# Editing a minibinder against a KfrB domain-containing protein

The target was a KfrB domain-containing protein from Betaproteobacteria.

Target sequence: MNENTFNEVASHTRLSAKQLEAAKLVLVDGKRPGEAAEIVGTIVQQVSRTTKKLLEVESELQAAGKLQSTQHHALEKAWDASYTLAVQQAREKCGEGCLVSVAEPNRQYVGEVVTKSDMHIVQSVGRDQLVIHETAKLERVPSLGAVIDVRYGQDMRRPAHVQEREKVNRRGSISR

Starting minibinder: QSEVFRGFSRAEKRRLKRSFRRLYRAILREQGLPPPERSPEELVREEPSFFEAFLDFPFDPRR

The predicted pose of the binder on its target:
Amino acid sequence: MNENTFNEVASHTRLSAKQLEAAKLVLVDGKRPGEAAEIVGTIVQQVSRTTKKLLEVESELQAAGKLQSTQHHALEKAWDASYTLAVQQAREKCGEGCLVSVAEPNRQYVGEVVTKSDMHIVQSVGRDQLVIHETAKLERVPSLGAVIDVRYGQDMRRPAHVQEREKVNRRGSISR
Amino acid sequence: QSEVFRGFSRAEKRRLKRSFRRLYRAILREQGLPPPERSPEELVREEPSFFEAFLDFPFDPRR
């Protein structure tokens, strides 16, 4: 359970601050109940009962569709981490002088996929020019090293058309 | 059903739903939770507001 979910679930209980601190050590930080009990100055049975209560409340809230606060935050966090990783790796491969641009509507991009992360790919499209694409906005997720032709329409919520092209193999092998 | 999908092809809809489930699984993994066993279609039906946010999120990648 992450900290934001913990705080939201806890707000639906009447548990004391001491009980919540101990439960947070277990549910967020991953400590053993006995260790958490020692840190907070309580008994392990209290910690176990509190964590069970919070998990039950979490389950009830999730079944009722009431855990709203963590989904958007988790999306932003995961997206930002994926973006940062993909750009960092692309610049390590292509040089710090490479310009990274986001995709634009009604544009076509041709070139090799140089990096991938959970939610992004970075494509080399020419002369120190990189384009970052969101994998969710692609018709298909290309393989690392594939040479692709990506075509966006006006509505960028629609998945862009992705076509692989034959590679020019520097070692003399023919690509697909 | 969802109005965000108006005018999308069947293939486009299926691709977006699979992408949403992949993202949802990654978020749950970060939270230390088990992955959902639900299909992409079931997950979107159960989490319509979150799916809608997912569809629009990329248009403001930086603040």

All structures and changes in binding described here came from computation, not experiment.

## R15→I + E30→L

The first variant, R15→I + E30→L, came out ahead of the starting design in the prediction. Both positions lay in the binder's second helix. R15 had hydrogen-bonded to the target's loop backbone at L138 and E139. Isoleucine gave up those bonds, but still rested against E139 and also reached P159. Farther along, E30 had leaned on the target's K77, whereas leucine met A78.

Proline and alanine offer nonpolar surfaces, which plausibly suited the new hydrophobic side chains. The binder also shifted on the target, and neither edit could be credited alone. Both were carried into the running best.

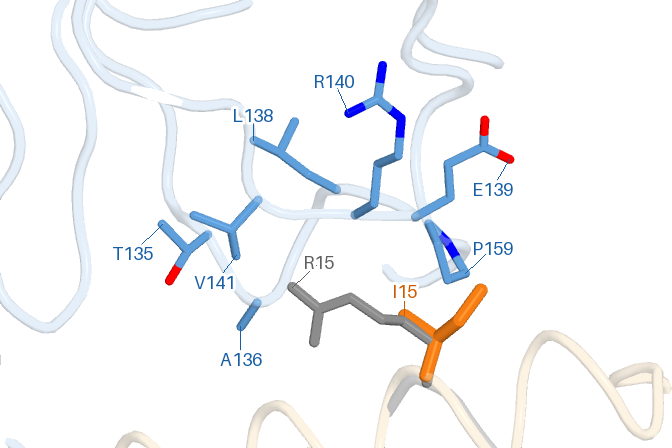
R15→I near target residues L138, E139 and P159, with the old side chain in gray, the new one in orange and the target's residues in blue. Each close-up shows one of several predicted models, with close polar atoms joined by dashes; only those that persist from model to model count as bonds in the text.

## A53→R

A53→R left predicted binding about where it was. The alanine, in the binder's fourth helix, had only grazed the target's H72 and L75. Arginine formed a salt bridge with the target's E76, while the binder's F57 lost its contact with that same glutamate. The gain and loss may have offset each other, and the edit was not kept.

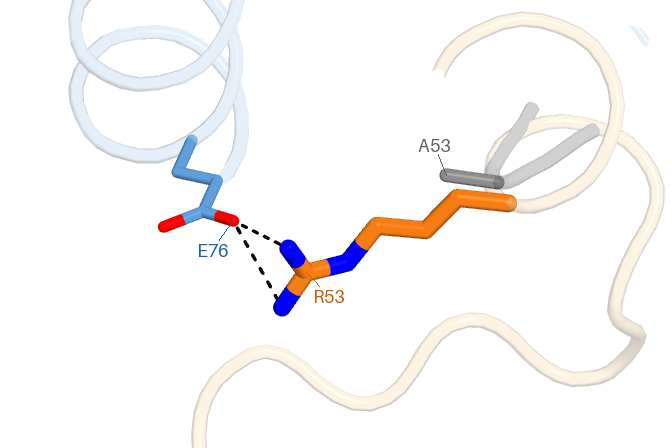
A53→R with target residue E76, the old binder superimposed on the new pose.

## F8→M + F50→L

With F8→M + F50→L, the prediction showed no real change. In the loop after the binder's first helix, methionine lay against the target's R157 and R158 just as F8 had. In the fourth helix, F50 had touched the target's Q71, and leucine met L75 instead. Both replacements were hydrophobic, which probably let them stand in for the aromatic rings. The running best retained both phenylalanines.

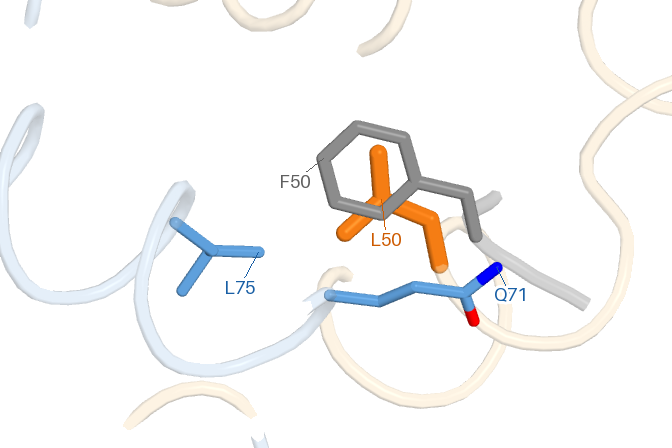
F50→L beside target residues Q71 and L75.

## F50→H

F50→H was expected to hurt binding. Phenylalanine had rested on the target's Q71, but with histidine the binder could not be placed reliably, so there were no new contacts to compare. Histidine keeps a flat ring while adding polar nitrogens. Given that leucine had been tolerated in the previous pair, hydrophobic character seemed to matter more here than ring shape. F50 stayed.

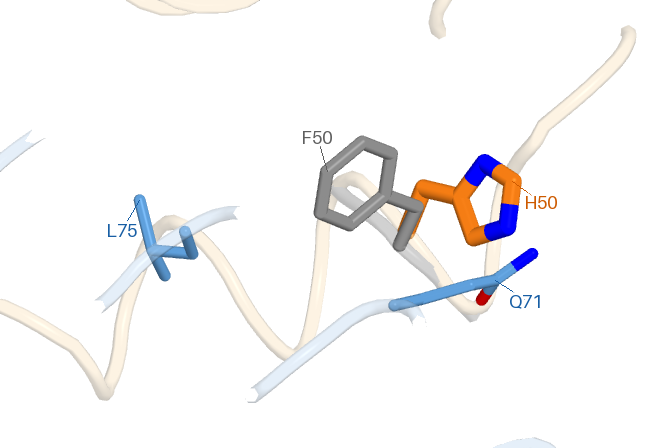
F50→H near target residues Q71 and L75, with the variant overlaid on the earlier design's pose.

## F54→Y

F54→Y was expected to help. This fourth-helix phenylalanine had contacted the target's loop residue A136, whereas tyrosine settled against L75 in the target helix. The binder repositioned, its R22 gaining a hydrogen bond to the target's T135 and its L23 reaching A78.

Tyrosine adds only a hydroxyl, and no hydrogen bond appeared for that group. The benefit may instead have come from the way the whole binder sat. Y54 joined the running best.

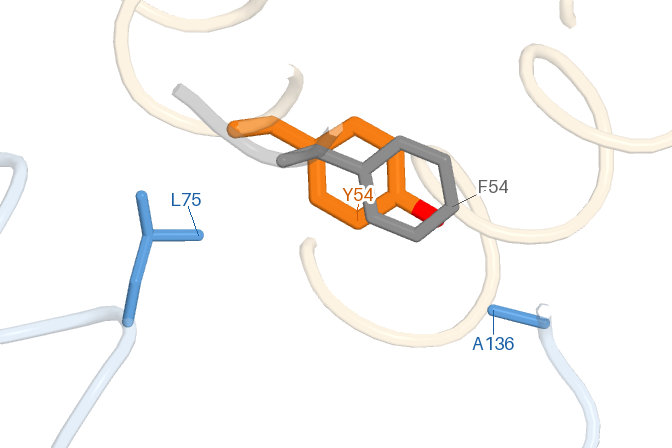
F54→Y with target residues L75 and A136.

## F59→Y + R63→M

The pair F59→Y + R63→M fell behind in the prediction. F59, in the fourth helix, had lain against the target's K137 and R157, while tyrosine touched M156 instead. At the binder's C-terminus, R63 had formed a salt bridge with the target's E76, and methionine found no lasting partner.

The binder also moved, separating its V4, L23 and L30 from the target's R157, A78 and K77, respectively. These scattered losses may explain the setback, but it could not be assigned to either edit. Neither was kept.

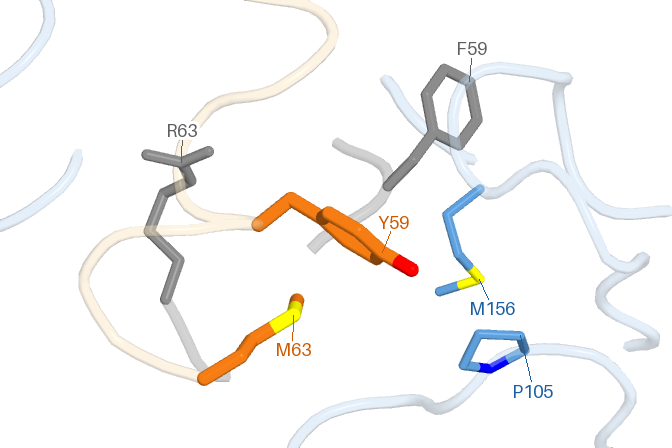
F59→Y + R63→M with target residues P105 and M156, the old binder superimposed on the new pose.

## R22→A

R22→A came out ahead in the prediction. It removed the hydrogen bond from this second-helix arginine to the target's T135, leaving an alanine that only brushed D118 and M119. However, the binder's R18, a turn earlier, now hydrogen-bonded to the target backbone at T135 and L138, and its A53 gained contact with Q71.

One reading is that the long R22 had been in the way of a neighbor better placed to engage that loop. The alanine became part of the running best.

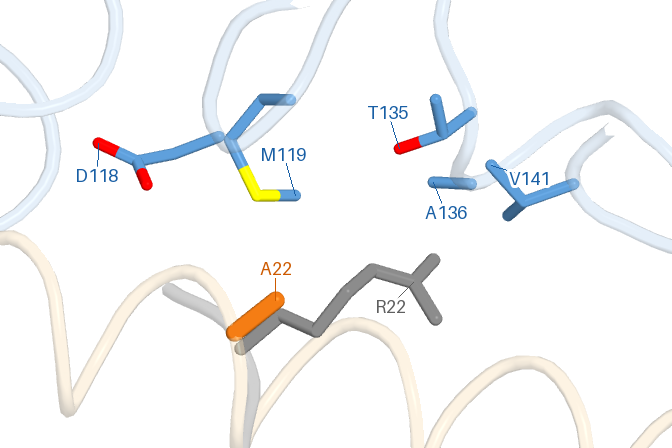
R22→A among target residues D118, M119, T135, A136 and V141.

## A53→V

A53→V was expected to make little difference. By now, A53 touched the target's Q71 and made a backbone hydrogen bond to H72. The bulkier valine spread across Q68, Q71, H72 and L75, but that bond disappeared, as did one from the binder's S49 to Q71. As with arginine here, new contacts seemed to come at the expense of existing ones. The position remained alanine.

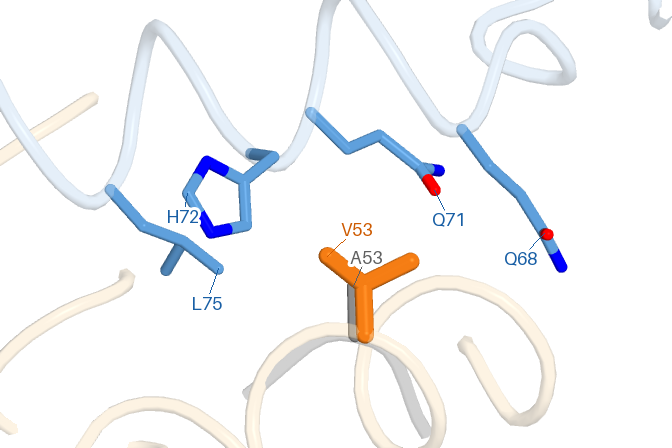
A53→V against target residues Q68, Q71, H72 and L75.

## I27→V + A53→G

I27→V + A53→G landed far behind the running best in the prediction. I27, in the second helix, had covered the target's A74 and L75, but the shorter valine reached only A74. Glycine at 53 lost alanine's contact with Q71 and its hydrogen bond to H72, and merely skimmed H72 and L75. The binder's Y54 picked up the target's A136, while its L23 lost A78.

Both edits removed carbon from the face meeting the target helix, probably loosening the fit, and glycine also tends to destabilize helices. Their separate shares were unknown, and both were dropped.

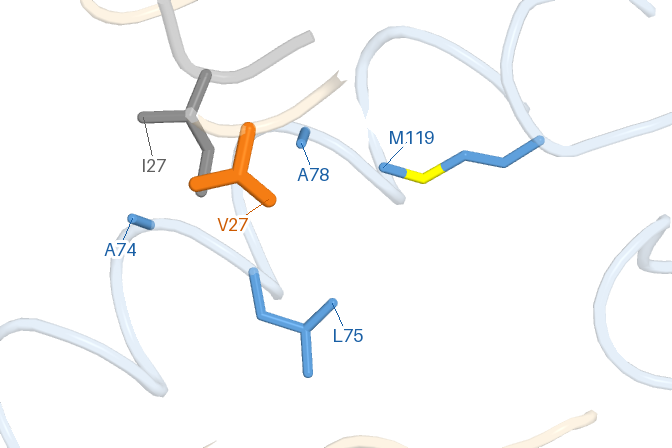
I27→V beside target residues A74, L75, A78 and M119.

## E12→R + E52→H

E12→R + E52→H was expected to hurt badly. E12, in the second helix, had formed a salt bridge with the target's R158 and rested on P159. E52, in the fourth, had hardly touched the target's Q68. The variant gave no trustworthy bound structure.

Reversing the charge at 12 would replace attraction to R158 with repulsion. That was a plausible cause, although a contribution from H52 could not be excluded. Both glutamates stayed.

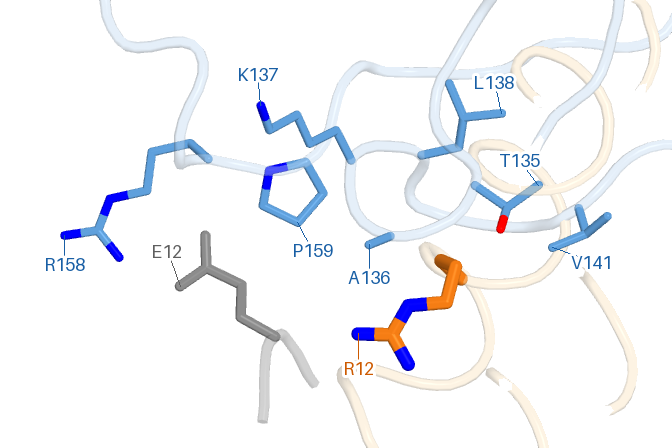
E12→R near target residues R158 and P159, with the variant overlaid on the earlier design's pose.

## L30→F

The prediction put L30→F far behind. Leucine had fitted against the target's K77 and A78, and phenylalanine kept both while extending to A81. But the binder shifted. Its L16, A26 and A53 gained packing contacts, while the hydrogen bonds from R18 to the target's T135 and from S49 to Q71 were lost, along with L23's contact with A78.

The ring may have been too bulky to lie on the target helix without displacing the rest of the binder. L30 was retained.

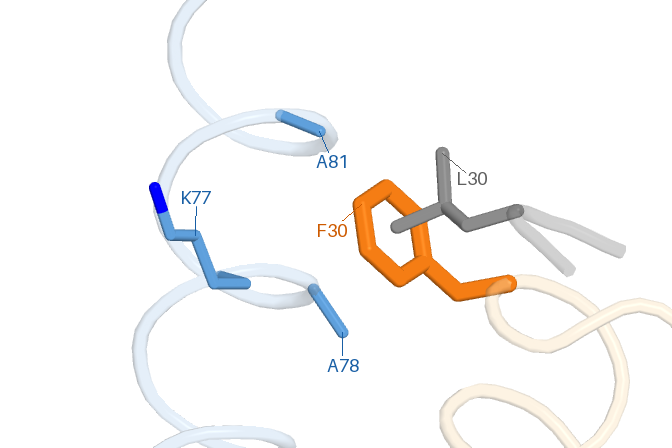
L30→F against target residues K77, A78 and A81.

## A26→Q

A26→Q was also expected to hurt substantially. The second-helix alanine had sat against the target's D118, and glutamine kept that contact while adding a hydrogen bond to it. Again the binder moved. Its L16, Y54 and P61 picked up contacts, but R18 lost its bonds to the target backbone at T135 and L138, and L23 came away from A78.

Making room for the longer side chain apparently cost more than its hydrogen bond returned. A26 stayed in the running best.

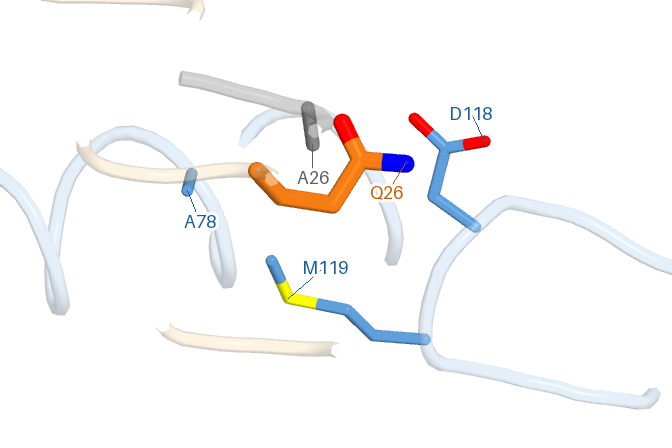
A26→Q near target residues A78, D118 and M119.

## R63→I

R63→I had essentially no effect on predicted binding. In the running best, this terminal arginine lay against the target's W79 rather than pairing with E76, and isoleucine made no persistent contact. The position seemed to contribute little. That cast some suspicion on F59→Y in the earlier pair, though both the replacement at 63 and the surrounding design differed. The edit was not adopted.

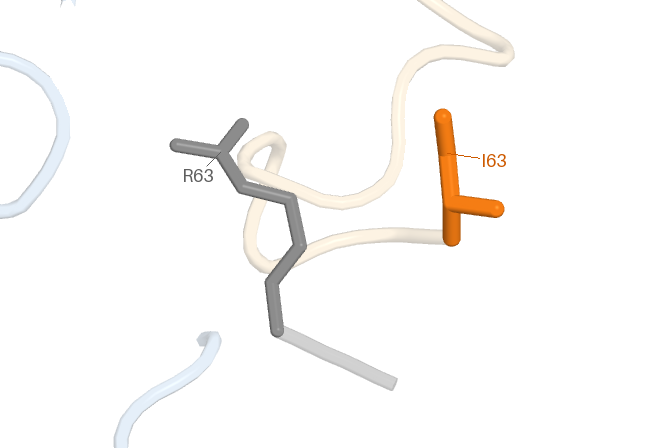
R63→I with the old binder superimposed on the new pose and no target residue close enough to draw.

## P58→R

P58→R came out far ahead in the prediction. The proline, in the fourth helix, had no consistent contact with the target. Arginine lay along the target's K137 and hydrogen-bonded to the backbone of R157. Nearby, the binder's D56 gained contact with the target's H72, while A53 lost its backbone bond to that histidine.

A positive side chain might seem a poor match for lysine and arginine, but its long stem can pack and its tip can donate hydrogen bonds to backbone oxygens. Removing proline may also have eased strain in the helix. R58 entered the running best.

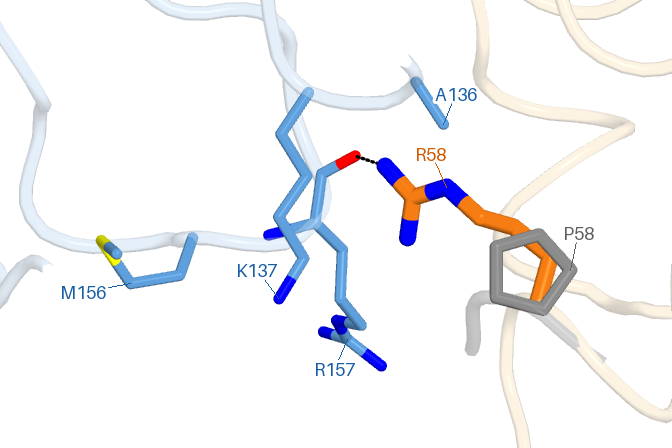
P58→R among target residues A136, K137, M156 and R157.

## F50→M

F50→M finished about level in the prediction. Phenylalanine now touched both Q71 and L75 on the target, and methionine did the same, although the binder's D56 lost contact with H72. Together with the leucine and histidine variants, this suggested that position 50 needed a sizable hydrophobic group but not necessarily a ring. F50 was left in place.

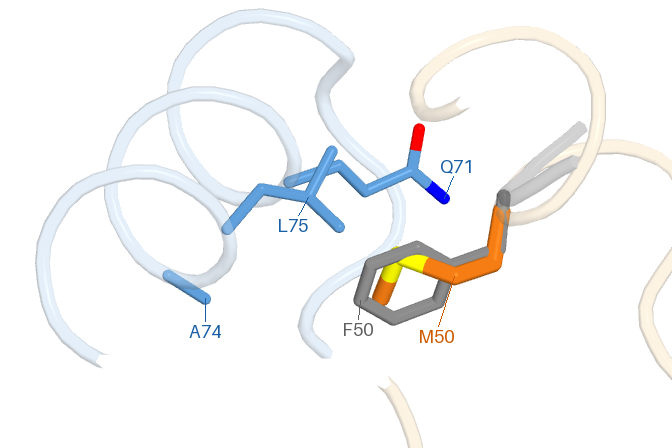
F50→M beside target residues Q71, A74 and L75.

## R21→A

R21→A was expected neither to help nor to hurt. Neither arginine nor alanine at this second-helix position held a contact with the target, and a new backbone hydrogen bond from the binder's S49 to the target's Q68 brought no clear gain. Unlike its neighbor at 22, this arginine appeared to be a bystander. The edit was not carried forward.

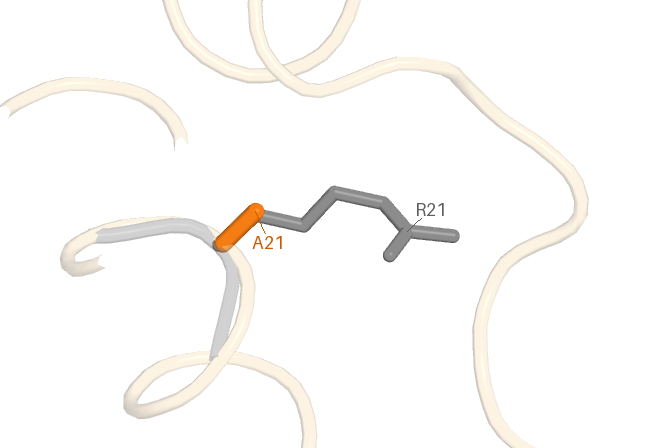
R21→A, with no target residue near enough to be shown.

## The resulting design

The best design overall carried R15→I + R22→A + E30→L + F54→Y + P58→R. It came out far ahead of the starting minibinder in the prediction, with a confidently modelled interface.

Final sequence: QSEVFRGFSRAEKRILKRSFRALYRAILRLQGLPPPERSPEELVREEPSFFEAYLDFRFDPRR

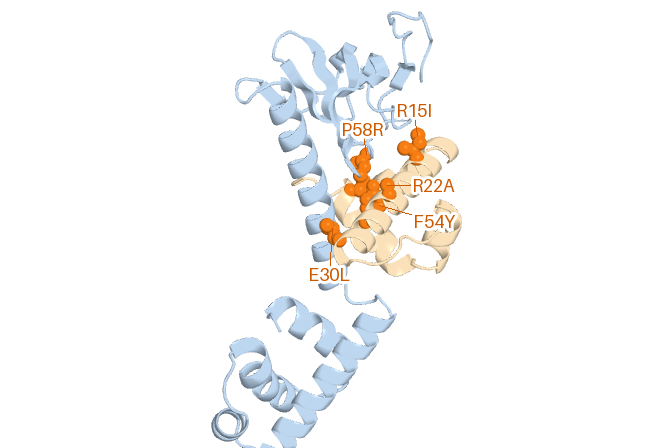
The whole final complex, with the target in pale blue, the binder in pale orange and the side chains that differ from the start as orange spheres.

## What this target wants from a binder

The predictions favored a hydrophobic face against the target's helical surface around A74, L75, A78 and W79. The binder's L23, I27, L30, F50, Y54 and F57 supplied it. Position 50 accepted methionine, or leucine in a paired edit. Tyrosine was preferred to phenylalanine at 54, and enlarging A53 brought no gain.

Along the target's loops, the favored design used well-placed polar groups. The binder's E12 paired with R158, R29 paired with D118, R18 bonded to the backbone of T135, L138 and E139, and R58 reached the backbone of R157. The binder's F8, I15 and F59 added nonpolar packing on those loops. Alanine was favored at 22 and 26, apparently because it let R18 engage, while 21 and 63 mattered little.

The predictions argued against phenylalanine at 30, glutamine at 26 and histidine at 50. Less specifically, they disfavored shrinking 27 and 53 together, and the pairs E12→R + E52→H and F59→Y + R63→M. Overall, they favored side chains that fitted without disturbing the binder's other contacts, since an added salt bridge, hydrogen bond or patch of packing often came with a loss elsewhere.